The target is a Fido domain-containing protein from Leifsonia, possibly a single domain of it. The site is largely helical, with a short loop beside it, and mixes hydrophobic side chains with acidic ones.

Target sequence: MTLEESFLVITAVHGGNPLDYVRDTVLLQSALDRPTATLFGRDAYPDVYAKGAALLHSLLRNHALLDGNKRTGWIICALFFRLNGYEEHYDEDAMFDTILAIAEGELQEVGDIAQRLSVWFTPVVRG

The binder is an antibody Fv, starting from this sequence: VH: QVQLVQSGAEVKKPGASVKVSCKAFGYTLTDHVMHWVRQAPGQGLEWVGWIIPAFGIANYAQKFQGRVTMTRDTSISTAYMELSRLRSDDTAVYYCARLNILNQAFDIWGQGTMVTVSS VL: DIQMTQSPSSVSASVGDRVTIACRASESVKNYLNWYQQRPGKAPQLLIYAASTLQSGVPSRFSGSGSGTDFTLTINSLQPEDFATYYCQQGSKLPLTFGGGTKLEIK

Computed backbone of the complex, before any changes:
Amino acid sequence: MTLEESFLVITAVHGGNPLDYVRDTVLLQSALDRPTATLFGRDAYPDVYAKGAALLHSLLRNHALLDGNKRTGWIICALFFRLNGYEEHYDEDAMFDTILAIAEGELQEVGDIAQRLSVWFTPVVRG
Amino acid sequence: QVQLVQSGAEVKKPGASVKVSCKAFGYTLTDHVMHWVRQAPGQGLEWVGWIIPAFGIANYAQKFQGRVTMTRDTSISTAYMELSRLRSDDTAVYYCARLNILNQAFDIWGQGTMVTVSS
Amino acid sequence: DIQMTQSPSSVSASVGDRVTIACRASESVKNYLNWYQQRPGKAPQLLIYAASTLQSGVPSRFSGSGSGTDFTLTINSLQPEDFATYYCQQGSKLPLTFGGGTKLEIK
Repeated sequence: MTLEESFLVITAVHGGNPLDYVRDTVLLQSALDRPTATLFGRDAYPDVYAKGAALLHSLLRNHALLDGNKRTGWIICALFFRLNGYEEHYDEDAMFDTILAIAEGELQEVGDIAQRLSVWFTPVVRG
Repeated sequence: QVQLVQSGAEVKKPGASVKVSCKAFGYTLTDHVMHWVRQAPGQGLEWVGWIIPAFGIANYAQKFQGRVTMTRDTSISTAYMELSRLRSDDTAVYYCARLNILNQAFDIWGQGTMVTVSS
Repeated sequence: DIQMTQSPSSVSASVGDRVTIACRASESVKNYLNWYQQRPGKAPQLLIYAASTLQSGVPSRFSGSGSGTDFTLTINSLQPEDFATYYCQQGSKLPLTFGGGTKLEIK
């Protein structure tokens, strides 16, 4: 997802100018780039759940978005999974609790976040 | 020239469905959000919903939730709105409109599609 | 939802007149207030965005002012092609909402 594509999501969810919901566009770009991060020439996040978890963690922790925009971070994450051929099955209350846990630092590890995401996002079954 | 061209007028009976198309010319459909707005005869403008054509994600006004579906075919630069279980109070002109995301204004409108629902 | 109230609902005026149309939001919409002109049988067309910025190709006799909750559209030296219905629309929060319209009629 490009920075410009994230602006389409932000504006479609919130209204107003997308820059009104973005604290720092450099940090936002950094978060959007985490799924493609590499270490020693290999993917830092080798599977889709680890990539999505890294993305979500960055969006909620790096202060790229203004306060009250946690839902935007979730929607960008959900779109990441959809673009990778996944469908979503989640309870909104459980999702919100997980978002708060990440944002407040109670859920920090990419692996633990990825495991939670794997319950909610499953590959689209093709006939 | 930037333009939105919609499908022609439809006459439907109550309980039927209608699917209105909106083809984009002169710009890339996937670079913008598209909204649907309707206008009953002699009435004001009523928001129906939006689609992000880049992702196929849509959101609908609560009034239409469960009866409206917004889709697109990016290969032919076309958005669609389908309204089911039609009632006589769905009689309206249906517009597609391109959103400018920096000011939240509708800077390009389709010509409108009259949908008449009558028994 | 943010309610948009336009006044008057209709106005009769002569060519050359100055006309003002008011739009009030139920809560602040900052400068995310847009104006449209709709001629009979035609789609709406954007006139003004961000409260006061003219859309490209719109004559300078149109102007917009206001911020927050109270906005006005002004037409100086009314022309025959200006007889239409005018709508305000807020872009601050979803759902995007329109005013009820103001019909401008020839006297």

Binder residues are marked HC (heavy chain) or LC (light chain) and numbered sequentially along each chain; unmarked residues belong to the target. Every structure and outcome here is a computed prediction, untested by experiment.

HC Q104 hydrogen-bonds to the target's T11 and G16 backbone, and lies against G15 and G16. Should HC Q104R be considered a predicted gain-of-binding variant?

Result: No, it is predicted to lose binding, so glutamine stays. The variant cannot be placed reliably on the target. Arginine is plausibly too long to reproduce glutamine's hydrogen bonds.

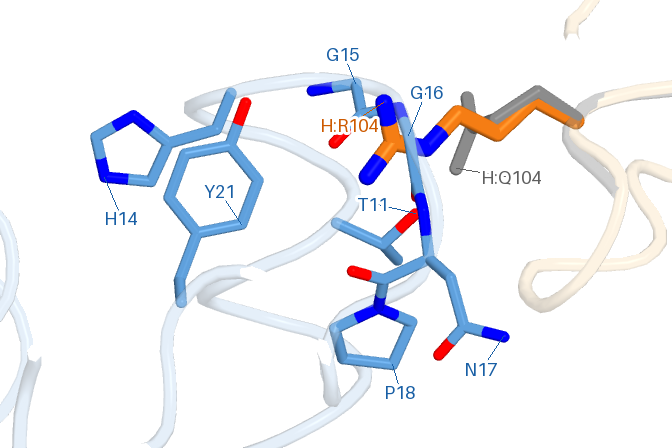
HC Q104R is laid onto the earlier design's pose near T11, G15 and G16, with the old side chain gray, the new one orange and target residues blue. Throughout, dashed lines are the polar contacts of just the one model drawn; the text follows the consensus of the predictions, so the two can differ.

HC F55, in CDR-H2, rests against E5, V9, L79 and L83. What would you expect HC F55Y to do to the strength of binding, if anything?

Result: Probably weaken it, by the prediction, and the change is dropped. No dependable pose emerges, but tyrosine's hydroxyl may be costly to bury among mostly hydrophobic neighbors.

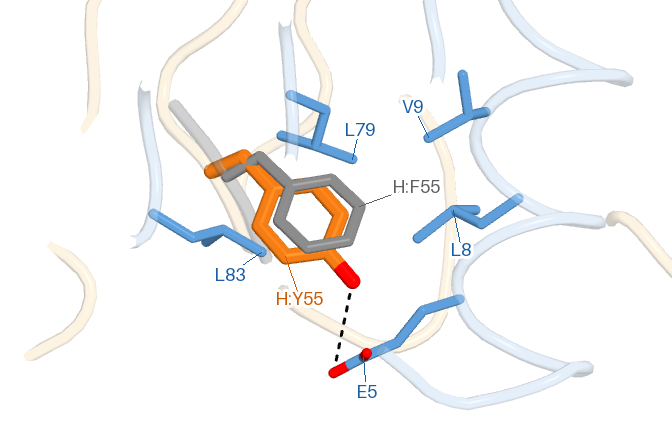
HC F55Y is shown with target E5, V9, L79 and L83.

HC H32 only grazes L8, HC I52 sits on L8, V9 and A12, and HC I101 meets F7, L8 and T11. Does combining HC H32I, I52M and I101F affect how the binder is modelled to bind?

Result: It seems to: predicted binding weakens, and the starting design remains the best so far. The pose is uncertain. Longer or bulkier side chains might crowd the helix around L8, though no single change can be blamed.

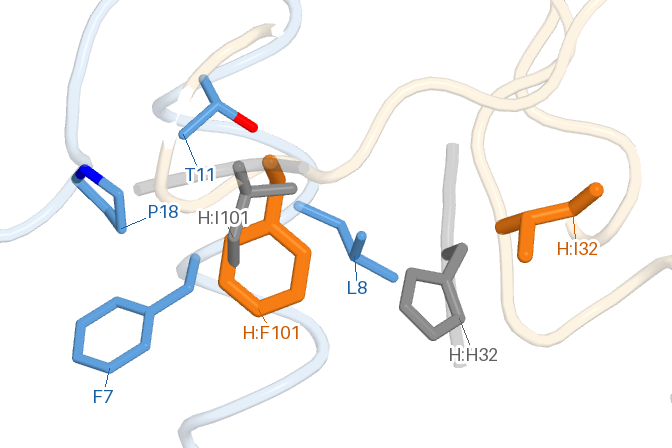
HC I101F and HC H32I appear beside target F7, L8 and T11.

HC D31 and HC H32, in CDR-H1, just brush L8, while HC F55 covers E5, V9, L79 and L83. Should HC D31K, H32Y and F55L go into an affinity-maturation round together?

Result: Yes; they are predicted to boost binding, and all three are carried forward. HC K31 forms a salt bridge with E4, HC Y32 still hardly reaches L8, and HC L55 contacts E5 and L83. Replacing a negative charge with a positive one near a glutamate is an appealing explanation, but this variant cannot separate the three contributions.

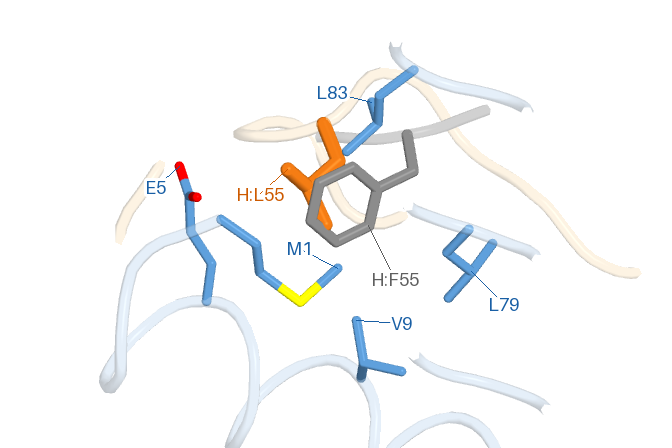
HC F55L is shown among target E5, V9, L79 and L83.

HC I52, in CDR-H2, lies on the helical face formed by L8, V9 and A12. What consequence do you predict HC I52L has for target engagement?

Result: Weaker engagement is predicted, so isoleucine stays. There is no trustworthy pose to inspect. Since the two residues are hydrophobic isomers, the position of the branch probably matters to the fit.

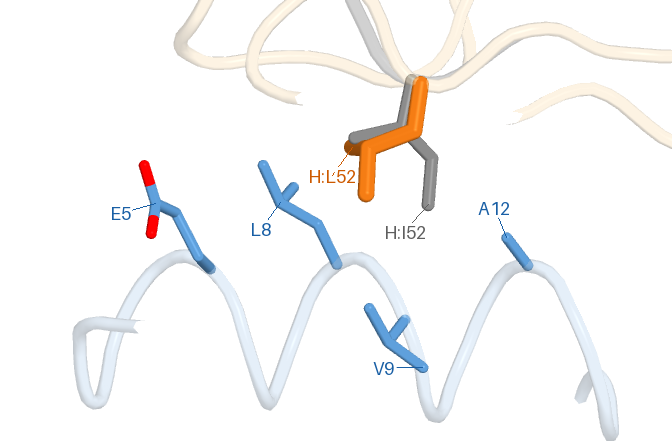
HC I52L is overlaid on the earlier design's pose, beside target L8, V9 and A12.

LC L94, in CDR-L3, touches A12, V13 and H14 in the best design so far. Should LC L94V count as a predicted gain-of-binding variant?

Result: Yes, it gains computed binding and is kept. Valine gives up A12, retains V13 and H14, and makes a backbone-to-backbone hydrogen bond with H14. A backbone hydrogen bond also appears between HC L102 and N17. The shorter side chain may let the main chains approach more closely.

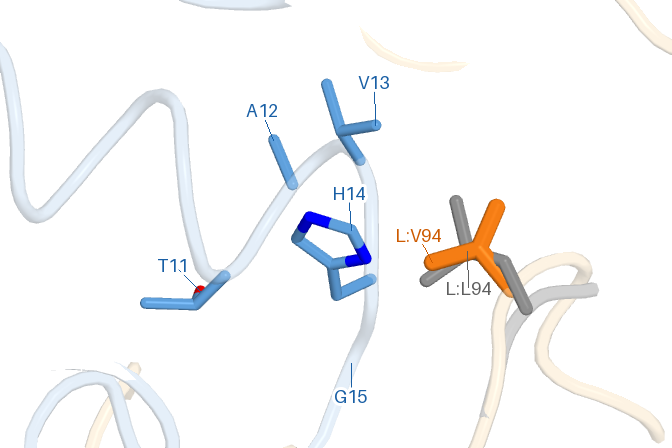
LC L94V is drawn with target A12, V13 and H14.

HC I57, in CDR-H2, leans on L79 and L83. What, if anything, would you expect HC I57L to do to binding strength?

Result: Probably nothing; the prediction is about the same, and isoleucine stays. Leucine keeps L79 and trades L83 for R82. This position seems less particular about shape than HC 52.

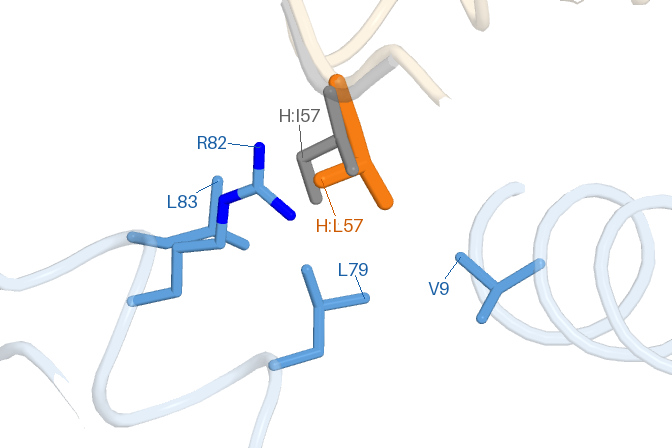
HC I57L is shown near target L79, R82 and L83.

HC L55 sits against E5 and L83. Can you tell whether HC L55H affects modelled binding?

Result: It seems to: predicted binding weakens, so leucine is retained. Histidine touches the same residues and HC I57 picks up R82, but the salt bridge from HC K31 to E4 disappears. Together with the tyrosine variant, this suggests that polar rings suit HC 55 poorly.

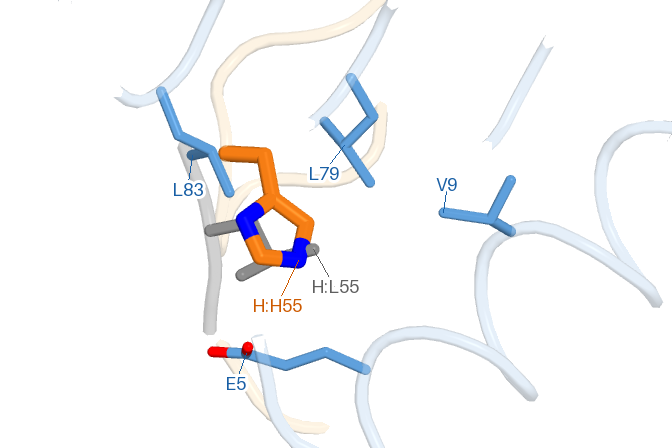
HC L55H appears with target E5, V9, L79 and L83.

LC Y32, in CDR-L1, lies over G16 and N17 and hydrogen-bonds to D20 and the N17 backbone. Should LC Y32F go into an affinity-maturation round?

Result: Optional, on this evidence; predicted binding seems unaffected, and tyrosine stays. Phenylalanine still covers G16 and N17 but loses the hydrogen bonds, and the bond from HC L102 to N17 goes too. In this design, the ring's packing appears to be enough.

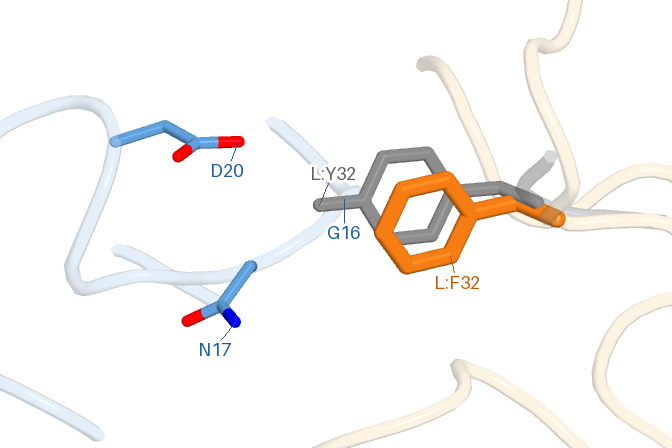
LC Y32F is shown beside target G16, N17 and D20.

HC V33, in CDR-H1, contacts L8 and A12. What do you predict HC V33T means for target engagement?

Result: Engagement is computed to be weaker, and valine is kept. Threonine holds on to L8 but loses A12. The two side chains are similar in shape, so the likely cost is a hydroxyl replacing a methyl against a nonpolar surface.

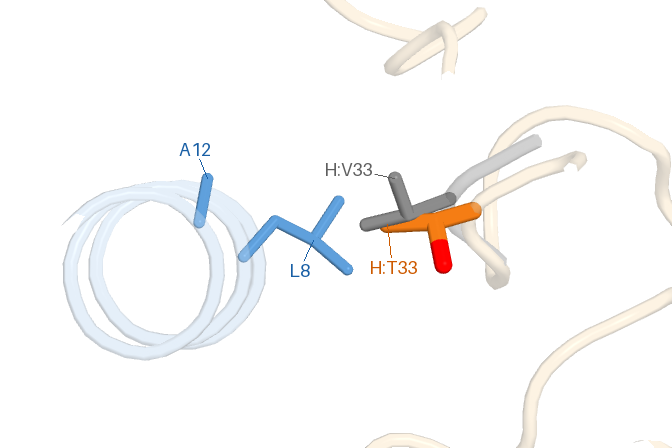
HC V33T is drawn with target L8 and A12.

LC G91, in CDR-L3, makes a backbone-to-backbone hydrogen bond with G16. Should LC G91Q be considered a predicted gain-of-binding variant?

Result: Yes, it is predicted to gain binding and becomes the best design so far. Glutamine keeps that bond and adds no target contact of its own. Elsewhere, HC I101 gains F7 and P18, HC Q104 trades G15 for N17, and HC L102 loses its bond to N17. The benefit may be indirect, through a resettling of CDR-H3.

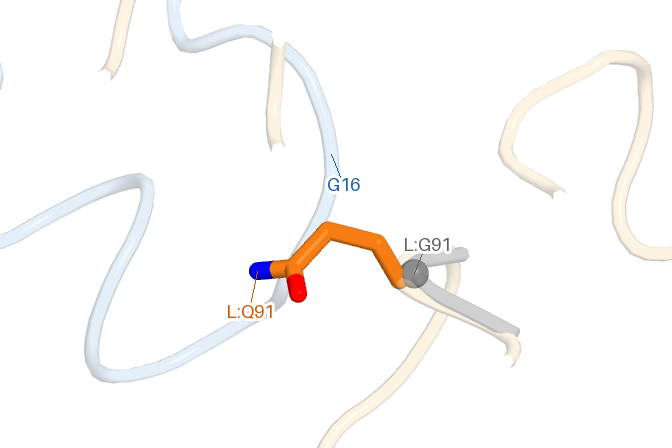
LC G91Q is shown with target G16.

HC K31 pairs with E4, and HC I101 nestles against F7, L8, T11 and P18. LC Y32 covers G16, N17 and D20, hydrogen-bonding to the latter two. What would you expect HC K31G, HC I101R and LC Y32R together to do to binding strength?

Result: Weaken it greatly, according to the prediction; none is kept. HC G31 only skims L8, HC R101 finds no stable contact, and LC R32 hydrogen-bonds to Y21 instead. The binder shifts, separating HC W50 from V13 and HC L55 from L83, and breaking the bond from HC Q104 to T11. Losing a salt bridge, hydrophobic packing and an aromatic ring at once probably explains the drop, though their shares are unknown.

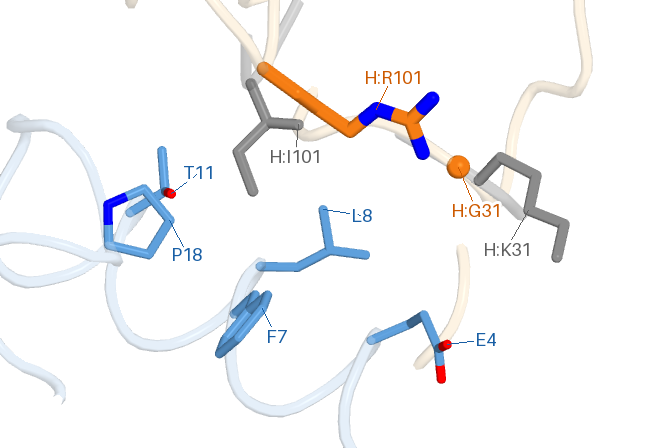
HC I101R and HC K31G appear with target E4, F7, L8, T11 and P18.

LC Y32 lies against G16, N17 and D20, with hydrogen bonds to D20 and the N17 backbone. With LC Q91 in place, does LC Y32F affect how the binder is modelled to bind?

Result: It seems to: predicted binding weakens sharply, so tyrosine stays. Phenylalanine keeps only its packing against G16 and N17. LC V94 stops packing against H14, while HC I57 gains R82. The same change is neutral without LC G91Q, which suggests that the adjusted interface relies more on the hydroxyl. Tolerance in one design need not carry over to another.

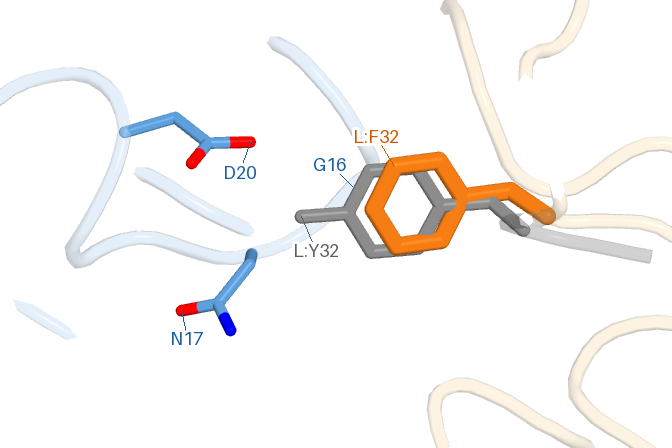
LC Y32F is drawn against target G16, N17 and D20.

LC K30, in CDR-L1, scarcely reaches D20. Should LC K30R go into an affinity-maturation round?

Result: Optional; computed binding seems unaffected, and lysine stays. Arginine does form a salt bridge with D20, so the contacts alone do not explain the lack of improvement.

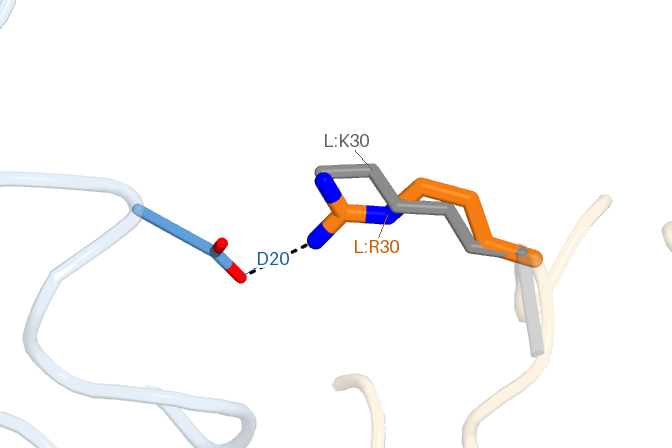
LC K30R is shown beside target D20.

The best design overall carries HC D31K, H32Y and F55L with LC G91Q and L94V. It is predicted to bind far better than the start, with moderate confidence in its modelled interface.

Final sequence: VH: QVQLVQSGAEVKKPGASVKVSCKAFGYTLTKYVMHWVRQAPGQGLEWVGWIIPALGIANYAQKFQGRVTMTRDTSISTAYMELSRLRSDDTAVYYCARLNILNQAFDIWGQGTMVTVSS VL: DIQMTQSPSSVSASVGDRVTIACRASESVKNYLNWYQQRPGKAPQLLIYAASTLQSGVPSRFSGSGSGTDFTLTINSLQPEDFATYYCQQQSKVPLTFGGGTKLEIK

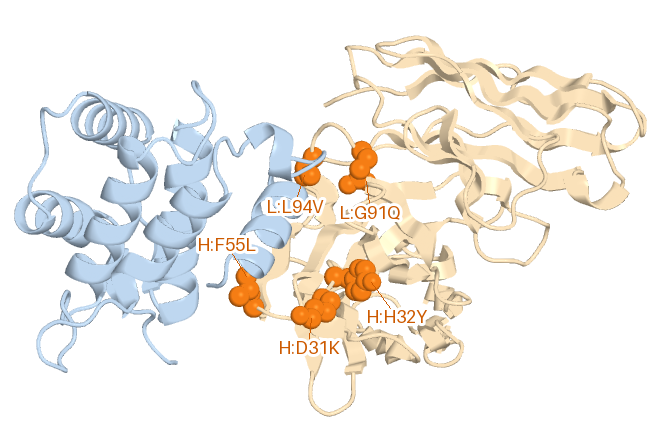
The whole final complex shows the target in pale blue and the binder in pale orange, with side chains that differ from the start as orange spheres.

So what does this target want from a binder? Along the helix from F7 to V13, the predictions favor closely fitting hydrophobic residues: HC V33, I52 and I101. Beside them is HC W50, never varied, which also hydrogen-bonds to the A12 backbone. Near L79 and L83 they favor nonpolar side chains, such as leucine at HC 55 and either isoleucine or leucine at HC 57. Lysine at HC 31 complements E4, although its benefit is never isolated.

From T11 to D20, the predictions favor hydrogen bonding through HC Q104 and LC Y32, supported by glutamine at LC 91 and the compact valine at LC 94, both bonding through their backbones. They argue against threonine at HC 33, leucine at HC 52, polar rings at HC 55, arginine at HC 104 and, once LC Q91 is present, removing the hydroxyl of LC Y32.